# Antibody Fv mutations at a mixed polar and apolar site on Csx16

A binder to this site must cover aromatic and aliphatic side chains while also satisfying nearby charges and backbone groups, which are costly to withdraw from water. The target is the CRISPR-associated protein Csx16 from Thiomicrospira, possibly one domain of it. All structures and binding effects here are computed, and none is measured.

Target: MSTYVVTRHKGALDWLTQEGFLFDAHIAHLDISSLVAGDVVVGNLPIPMVAELTNKQVRYWHLAFDVPFELRGQELTAAQLRTLGISLKSYCVTEVLNQ

Starting Fv: VH: EVKLVESGGDLVKPGGSLKLSCAASGFTDDFYRESWVRQTPDKRLEWVATINSINGSTYYPDSVKGRFTISRDNAKNTLYLQIDSLKSEDTAIYFCARSTPNSGLEYWGQGTSVTVSS VL: DIVMTQSPATLSVTPGDRVSLSCRASQTIEDELHWYQQKSHESPRLLIKFASERLSGIPSRFSGSGSGSDFTLSINSVEPEDVGVYYCQNSYGFPRTFGGGTKLEIK

The predicted pose of the binder on its target:
Amino acid sequence: MSTYVVTRHKGALDWLTQEGFLFDAHIAHLDISSLVAGDVVVGNLPIPMVAELTNKQVRYWHLAFDVPFELRGQELTAAQLRTLGISLKSYCVTEVLNQ
Amino acid sequence: EVKLVESGGDLVKPGGSLKLSCAASGFTDDFYRESWVRQTPDKRLEWVATINSINGSTYYPDSVKGRFTISRDNAKNTLYLQIDSLKSEDTAIYFCARSTPNSGLEYWGQGTSVTVSS
Amino acid sequence: DIVMTQSPATLSVTPGDRVSLSCRASQTIEDELHWYQQKSHESPRLLIKFASERLSGIPSRFSGSGSGSDFTLSINSVEPEDVGVYYCQNSYGFPRTFGGGTKLEIK
Repeated sequence: MSTYVVTRHKGALDWLTQEGFLFDAHIAHLDISSLVAGDVVVGNLPIPMVAELTNKQVRYWHLAFDVPFELRGQELTAAQLRTLGISLKSYCVTEVLNQ
Repeated sequence: EVKLVESGGDLVKPGGSLKLSCAASGFTDDFYRESWVRQTPDKRLEWVATINSINGSTYYPDSVKGRFTISRDNAKNTLYLQIDSLKSEDTAIYFCARSTPNSGLEYWGQGTSVTVSS
Repeated sequence: DIVMTQSPATLSVTPGDRVSLSCRASQTIEDELHWYQQKSHESPRLLIKFASERLSGIPSRFSGSGSGSDFTLSINSVEPEDVGVYYCQNSYGFPRTFGGGTKLEIK
């Protein structure tokens, strides 16, 4: 089992560390083909990618927070992200297919 | 409602081993941390282990690293602390505690007593 | 390790008094400071998280302030049920460390 973090936010990485979360890699580009069942991905992935993770039995945790317009483009600290309500939420996504 | 119940505390000899348990019930959060915190006879509090719910990452202070092992059984919703090579300074009341994101230790059990005596 | 120093060690007061309990960290911990109350024969209880955020159900007479390395827990008007030991704890990474506690007594 390996744990990967996919986020551009330095403060989110700091927040994860402060929350007691170790991970094997912080990566900018996730290669889903290299993942195996039981792996963990933390990040802000598009819905279609989360569906692919679900199909491979890869666990997905979403870094949930909203960045107000006036703060866009800024490097937010872990404390600022906590004020914005940063959390982790687990999701599984299933694509609805024409049956 | 939410509840944490410790068990397994005992009177043991130096050099011995002990396994503590903490049964959790009533919790609904998917992301949480569980910790063991001990209180020595002088009333000092010392954090001794933490495990997270996402990937099972564990943390220990240097004072217990290599002797203490935190683990959990997700099916039984039970937290464990294996204490090896017991020393007299390990004499304490051991509490399990749980926290959610962006919080301190919100939930505590009642504690279980460990006495190390020759 | 971050050393948390609490003062005074013991505080004897009369009901209705305003009191302040001090906690100092050996380095900056920003706002990663939590306050706990422990009454006799009970488990600790979280009162204040992140220096100043009172938990639901905690009486409004309790308040926290400070940031960086100096923190204060204030009780605006002490009540008899406030007797106990108060601990601060840092959560600025690992290890998590506690202060030595301040014992609050009714005179």

Numbering is sequential along each chain. Binder residues are labelled heavy or light.

In the starting model, heavy Asp30, Phe31 and Ile54 cover a patch formed by target Phe21, Trp61 and Leu88. Heavy Arg33 forms a salt bridge with target Glu19, and light Asp31 and Glu32 pair with target Arg82.

## 1. Heavy p.Asn52Ser/p.Asn102Ser

This candidate's predicted grip on the target is far looser than that of the start, which remains the incumbent. Heavy Asn52 hydrogen-bonds to the target Gly20 backbone, while heavy Asn102, in CDR-H3, bonds to target Trp15, Glu19 and Ile86 and rests against target Arg82. The mutant cannot be placed reliably. Serine may be too short to replace the amide bonds, but the two mutations cannot be judged separately.

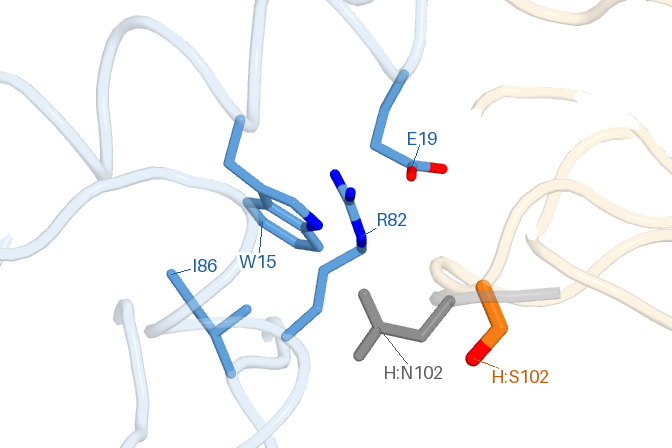
Heavy p.Asn102Ser, with the old side chain gray, the new one orange, and target Trp15, Glu19, Arg82 and Ile86 blue. These views use one predicted model apiece and draw its polar contacts as dashes; the description keeps to bonds found in a majority of the models.

## 2. Heavy p.Pro101Ala

Computed scoring of heavy p.Pro101Ala places it far below the incumbent. The proline lies against target Trp15, and with alanine no dependable binding arrangement emerges. Proline both offers an apolar ring and restricts the backbone, so it may hold CDR-H3 in a shape that presents heavy Asn102.

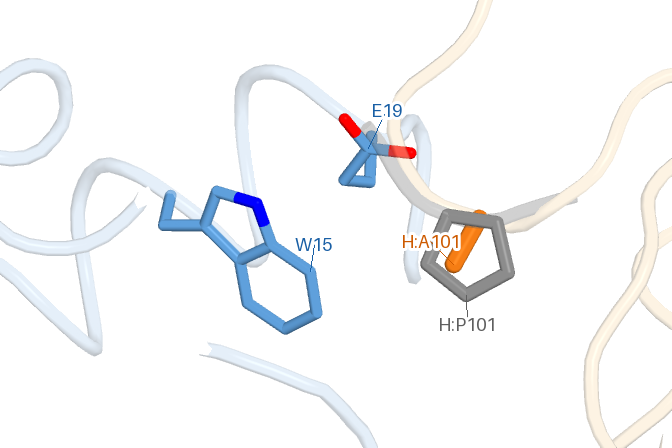
Heavy p.Pro101Ala beside target Trp15 and Glu19.

## 3. Heavy p.Ile54Val/p.Tyr59Leu

When heavy p.Ile54Val/p.Tyr59Leu is modeled, the complex is stabilized, and this candidate becomes the incumbent. Heavy Val54 still touches target Phe21 and Trp61, but lacks isoleucine's contact with target Leu88 and its backbone bond to target Arg59. Heavy Leu59 covers target Gly20 and Leu22 as tyrosine does, without the bond to the target Phe21 backbone. These lost contacts do not explain the gain.

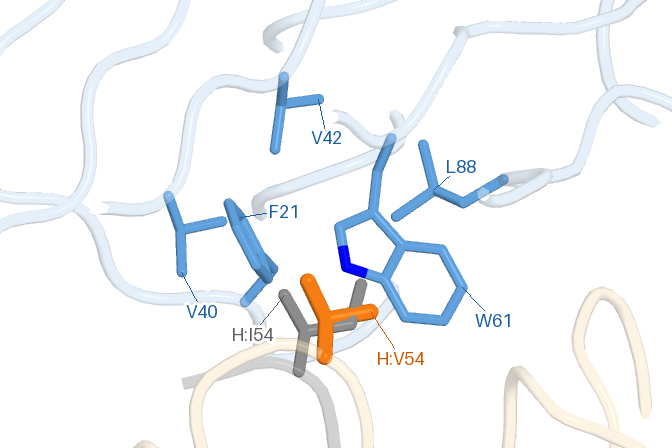
Heavy p.Ile54Val among target Phe21, Val40, Val42, Trp61 and Leu88.

## 4. Heavy p.Asp30Ser/light p.Phe50Tyr

Introducing these mutations leaves predicted affinity about the same, and neither is kept. Heavy Ser30 meets target Trp61 as aspartate does, and light Tyr50 preserves an aromatic face against target Arg82. That arginine exchanges a salt bridge with light Glu53 for one with light Glu32, so the local chemistry changes little.

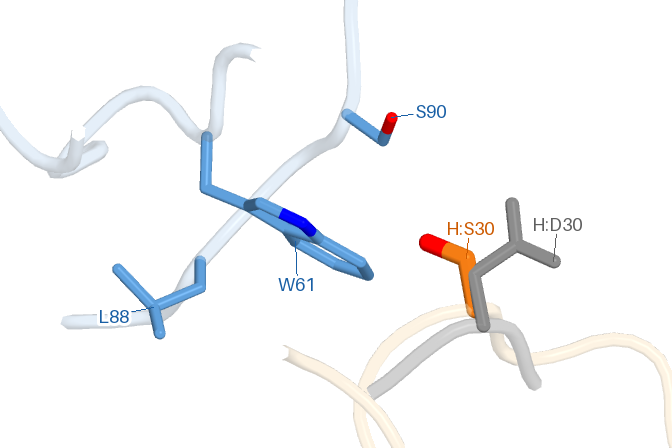
Heavy p.Asp30Ser near target Trp61, Leu88 and Ser90.

## 5. Heavy p.Thr58Trp/p.Pro101Tyr

This candidate's modeled grip is far looser than the incumbent's. Heavy position 58 only grazes target Leu22 with either side chain. Heavy Pro101 lightly brushes target Trp15, Glu19 and Ser87, whereas tyrosine settles on target Ser87. Elsewhere, heavy Phe31, Asn55 and Ser57 lose contacts with target Trp15, Phe21 and Leu22, respectively. The result fits a structural role for proline, although the tryptophan may share the cost.

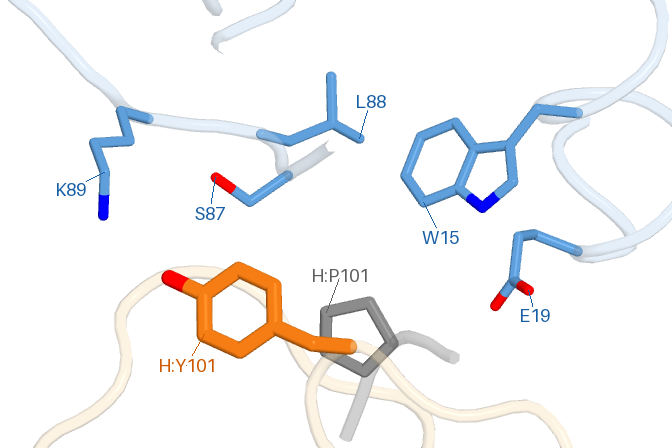
Heavy p.Pro101Tyr with target Trp15, Glu19, Ser87, Leu88 and Lys89.

## 6. Heavy p.Ser53Met

The prediction for heavy p.Ser53Met places it below the incumbent. Both side chains only skim target Trp61. Heavy Asn52 and Asn102 gain packing, but heavy Asp30 leaves target Trp61, heavy Phe31 leaves target Trp15, and heavy Ser57 loses its bond to the target Leu22 backbone. The added bulk may disturb neighbouring residues without finding a partner itself.

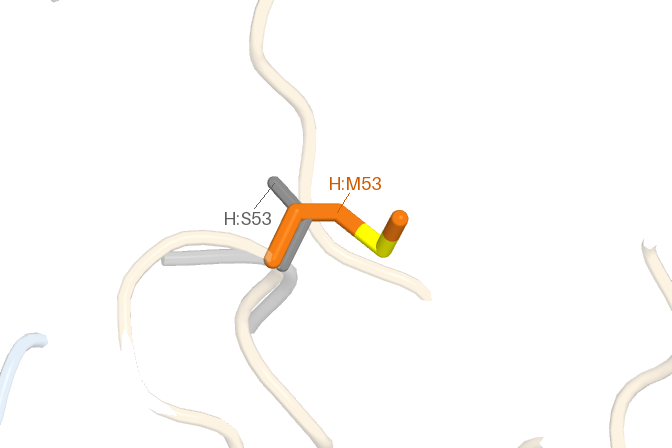
Heavy p.Ser53Met, with no target residue near enough to draw.

## 7. Light p.Phe50Met/p.Pro95Ser

With light p.Phe50Met/p.Pro95Ser, the modeled complex is stabilized, and both mutations are carried forward. Flexible methionine replaces the ring against target Arg82, while light position 95 has no persistent target contact before or after. Light Glu30 gains a hydrogen bond to target Gln18, and light Glu32 pairs with target Arg82 but approaches the like-charged target Glu19. Heavy Ser57 and Leu59 lose contacts around target Leu22. A shift toward the light chain may underlie the gain, though neither mutation is isolated.

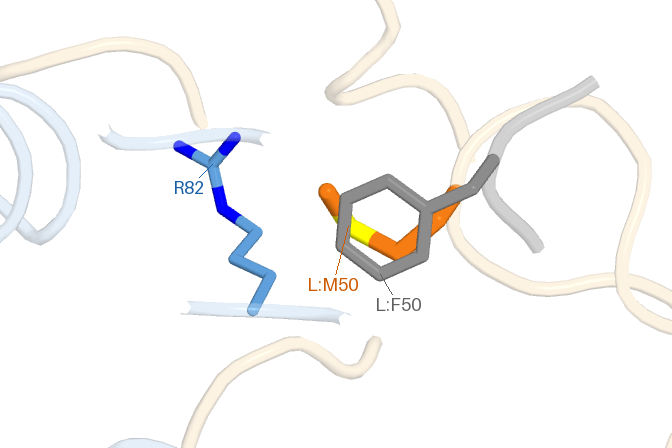
Light p.Phe50Met beside target Arg82.

## 8. Heavy p.Asp30Phe/p.Val54Ile

Introducing this pair decreases predicted affinity, so the incumbent stands. Heavy Phe30 takes over aspartate's contact with target Trp61. Heavy Ile54 touches target Phe21, Trp61 and Leu88, as valine now does, and restores the backbone bond to target Arg59. Target Trp15 trades heavy Phe31 for heavy Pro101. The contacts offer no clear cause; candidate 3 also hints at a preference for valine, but both comparisons include a second mutation.

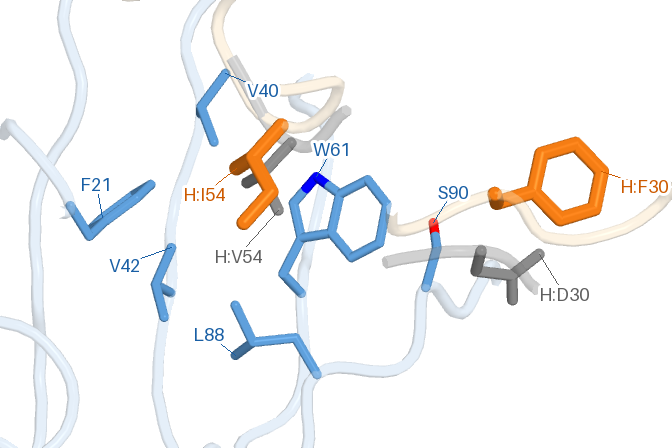
Heavy p.Asp30Phe/p.Val54Ile with target Phe21, Val40, Val42, Trp61, Leu88 and Ser90.

## 9. Heavy p.Asp30His/light p.Arg96Ser

This candidate's predicted grip is about as tight as before, and it is not retained. Heavy His30 keeps the contact with target Trp61. Light Arg96 hydrogen-bonds to the target Glu19 backbone, whereas the shorter serine finds no lasting partner. New packing by heavy Leu59 on target Leu22 and light Phe94 on target Thr17 may offset this and other losses.

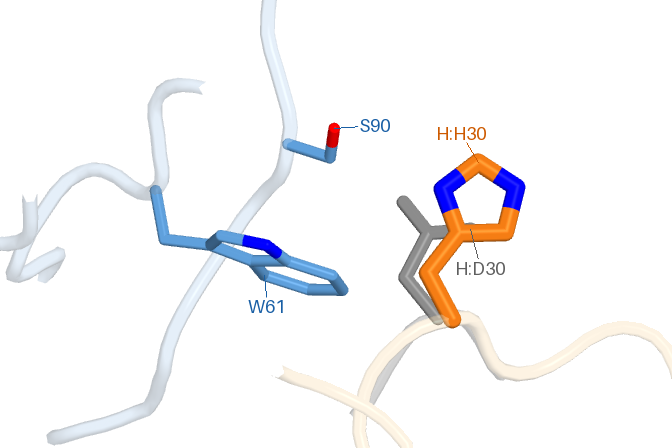
Heavy p.Asp30His near target Trp61 and Ser90.

## 10. Heavy p.Val54Glu

Computed scoring puts heavy p.Val54Glu far below the incumbent. Valine sits against target Phe21, Trp61 and Leu88, and the glutamate candidate has no trustworthy placement. A carboxylate in this apolar patch would probably shed its water without gaining a countercharge.

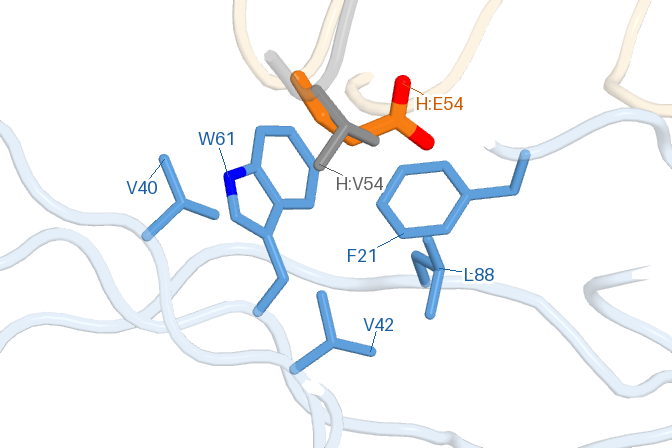
Heavy p.Val54Glu laid onto the earlier design's pose, among target Phe21, Val40, Val42, Trp61 and Leu88.

## 11. Heavy p.Arg33Trp/p.Asn52Asp

When this pair is modeled, the complex is strongly destabilized, and the incumbent is unchanged. Heavy Arg33 engages both the charge and the backbone of target Glu19, while heavy Asn52 now only brushes target Phe21. The mutant's position on the target is uncertain. A bulky indole, a new negative charge near target Glu19, or both could be responsible.

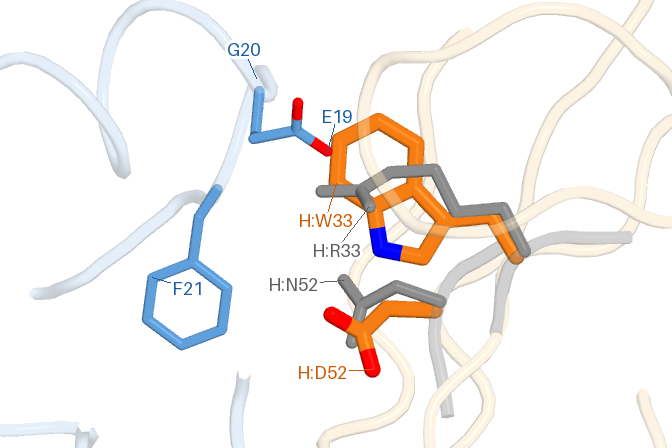
Heavy p.Arg33Trp/p.Asn52Asp laid onto the earlier design's pose, beside target Glu19, Gly20 and Phe21.

## 12. Light p.Glu32Tyr

Introducing light p.Glu32Tyr increases predicted affinity, giving a new incumbent. The glutamate pairs with target Arg82 at the price of lying near target Glu19. Tyrosine instead lies against target Gln18, Glu19 and Arg82 and hydrogen-bonds to that Glu19. Replacing repulsion with a neutral ring and a hydrogen bond plausibly outweighs the lost salt bridge.

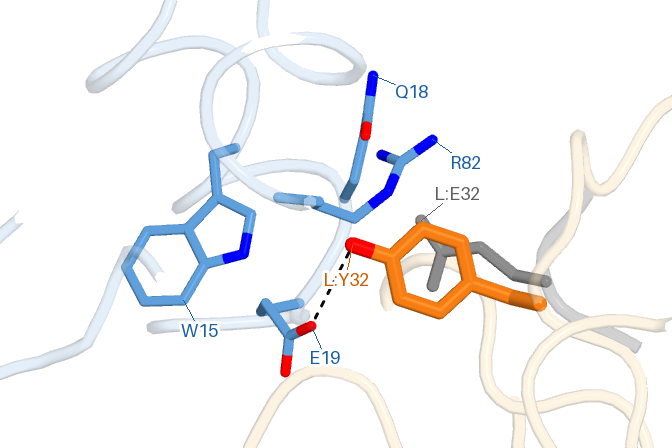
Light p.Glu32Tyr with target Trp15, Gln18, Glu19 and Arg82.

## 13. Heavy p.Phe31Leu/light p.Phe94Gln

This candidate's computed grip is tighter than before, and it becomes the incumbent. Heavy Phe31 touches target Trp15 and Leu88, whereas leucine meets target Trp61 and Leu88. Light Gln94 keeps phenylalanine's contact with target Leu22 but not target Gly20. Heavy Val54 gains a backbone bond to target Trp61, and heavy Asn55 moves its packing from target Phe21 to Val40. The heavy loops may sit better on the target's strands, though credit cannot be divided between the mutations.

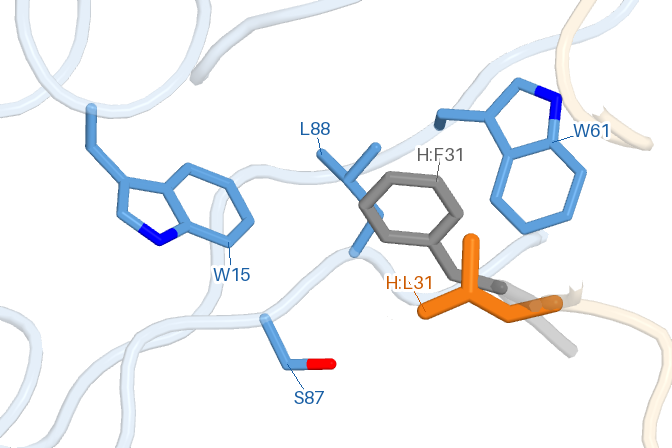
Heavy p.Phe31Leu among target Trp15, Trp61, Ser87 and Leu88.

## 14. Heavy p.Arg33Leu/light p.Glu30Tyr

The prediction places this pair roughly level with the incumbent, which stays. Heavy Leu33 gives up all of arginine's contacts with target Glu19. Light Glu30 rests on target Gln18 and pairs with target Arg82, while tyrosine scarcely reaches either. The salt bridges may contribute little net stability, or new contacts from heavy Ser53 to target Arg59 and heavy Pro101 to target Phe21 may compensate.

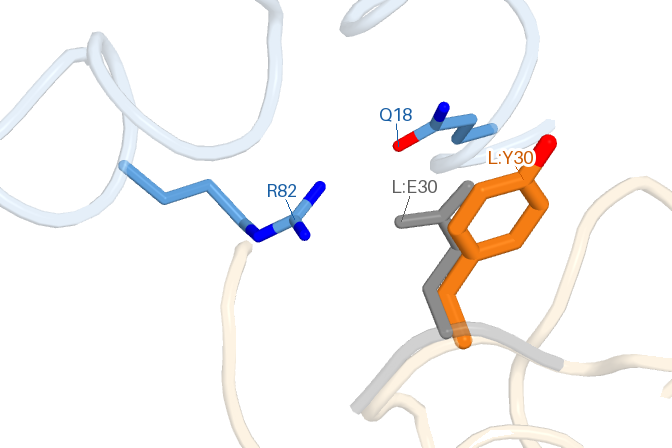
Light p.Glu30Tyr near target Gln18 and Arg82.

## 15. Heavy p.Ser57Lys

When heavy p.Ser57Lys is modeled, complex stability is essentially unaffected, and serine is retained. Lysine keeps the contact with target Leu22 and adds a salt bridge to target Asp24. Immobilizing a long, hydrated side chain may cancel that benefit, as may the lost backbone bond between heavy Val54 and target Trp61.

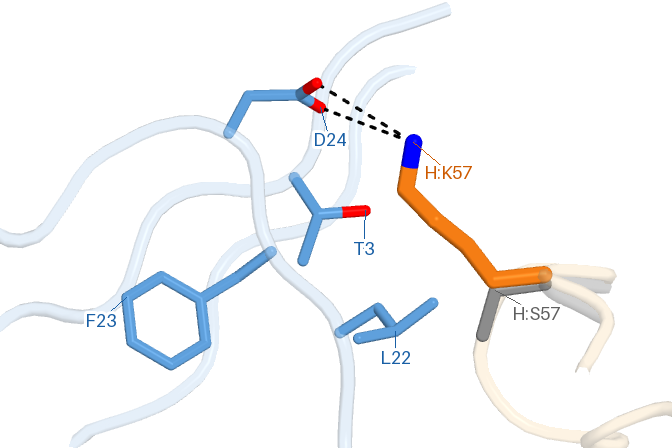
Heavy p.Ser57Lys with target Thr3, Leu22, Phe23 and Asp24.

## 16. Light p.Tyr92Ile

Introducing light p.Tyr92Ile leaves expected affinity about the same, and it is not adopted. Both side chains rest on target Gln18, suggesting that this contact needs no aromatic ring. Gains elsewhere, including heavy Arg33 and Pro101 against target Phe21, may balance losses such as the salt bridge from light Glu30 to target Arg82.

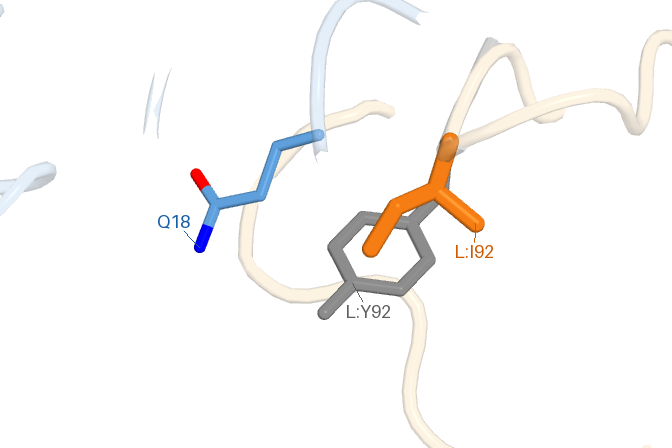
Light p.Tyr92Ile beside target Gln18.

## Final design and preferences of the site

Candidate 13 is the best overall and is predicted to bind far better than the start, with a confidently modeled interface. It carries heavy p.Phe31Leu/p.Ile54Val/p.Tyr59Leu and light p.Glu32Tyr/p.Phe50Met/p.Phe94Gln/p.Pro95Ser.

Final Fv: VH: EVKLVESGGDLVKPGGSLKLSCAASGFTDDLYRESWVRQTPDKRLEWVATINSVNGSTLYPDSVKGRFTISRDNAKNTLYLQIDSLKSEDTAIYFCARSTPNSGLEYWGQGTSVTVSS VL: DIVMTQSPATLSVTPGDRVSLSCRASQTIEDYLHWYQQKSHESPRLLIKMASERLSGIPSRFSGSGSGSDFTLSINSVEPEDVGVYYCQNSYGQSRTFGGGTKLEIK

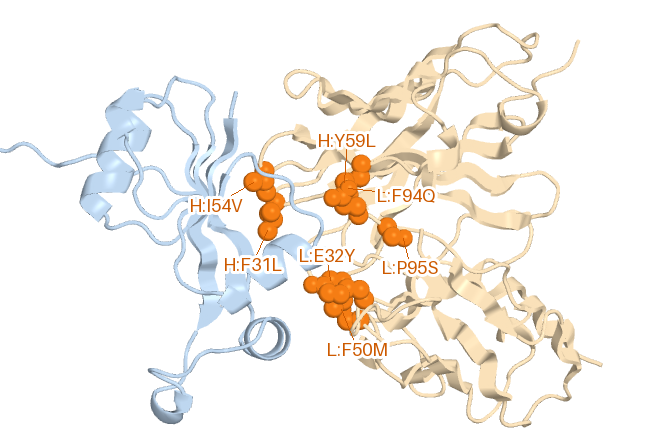
The final complex, with the target pale blue, the binder pale orange and side chains that differ from the start as orange spheres.

The predictions favor compact apolar side chains over target Phe21, Trp61 and Leu88, here heavy Val54 and Leu31, although each enters with a companion mutation. They favor keeping heavy Pro101 beside target Trp15, along with heavy Asn102 and its hydrogen bonds, whose contribution is not isolated. Between the opposite charges of target Glu19 and Arg82, they prefer a neutral, hydrogen-bonding ring at light position 32 to an acid.

Heavy positions 30 and 57 and light position 92 tolerate some variation, and salt bridges alone are a poor guide to predicted affinity. The models argue against a carboxylate at heavy position 54, methionine's bulk at heavy position 53 and replacement of heavy Pro101. They also advise caution at heavy Asn52, since both double mutants that replace it fare far worse.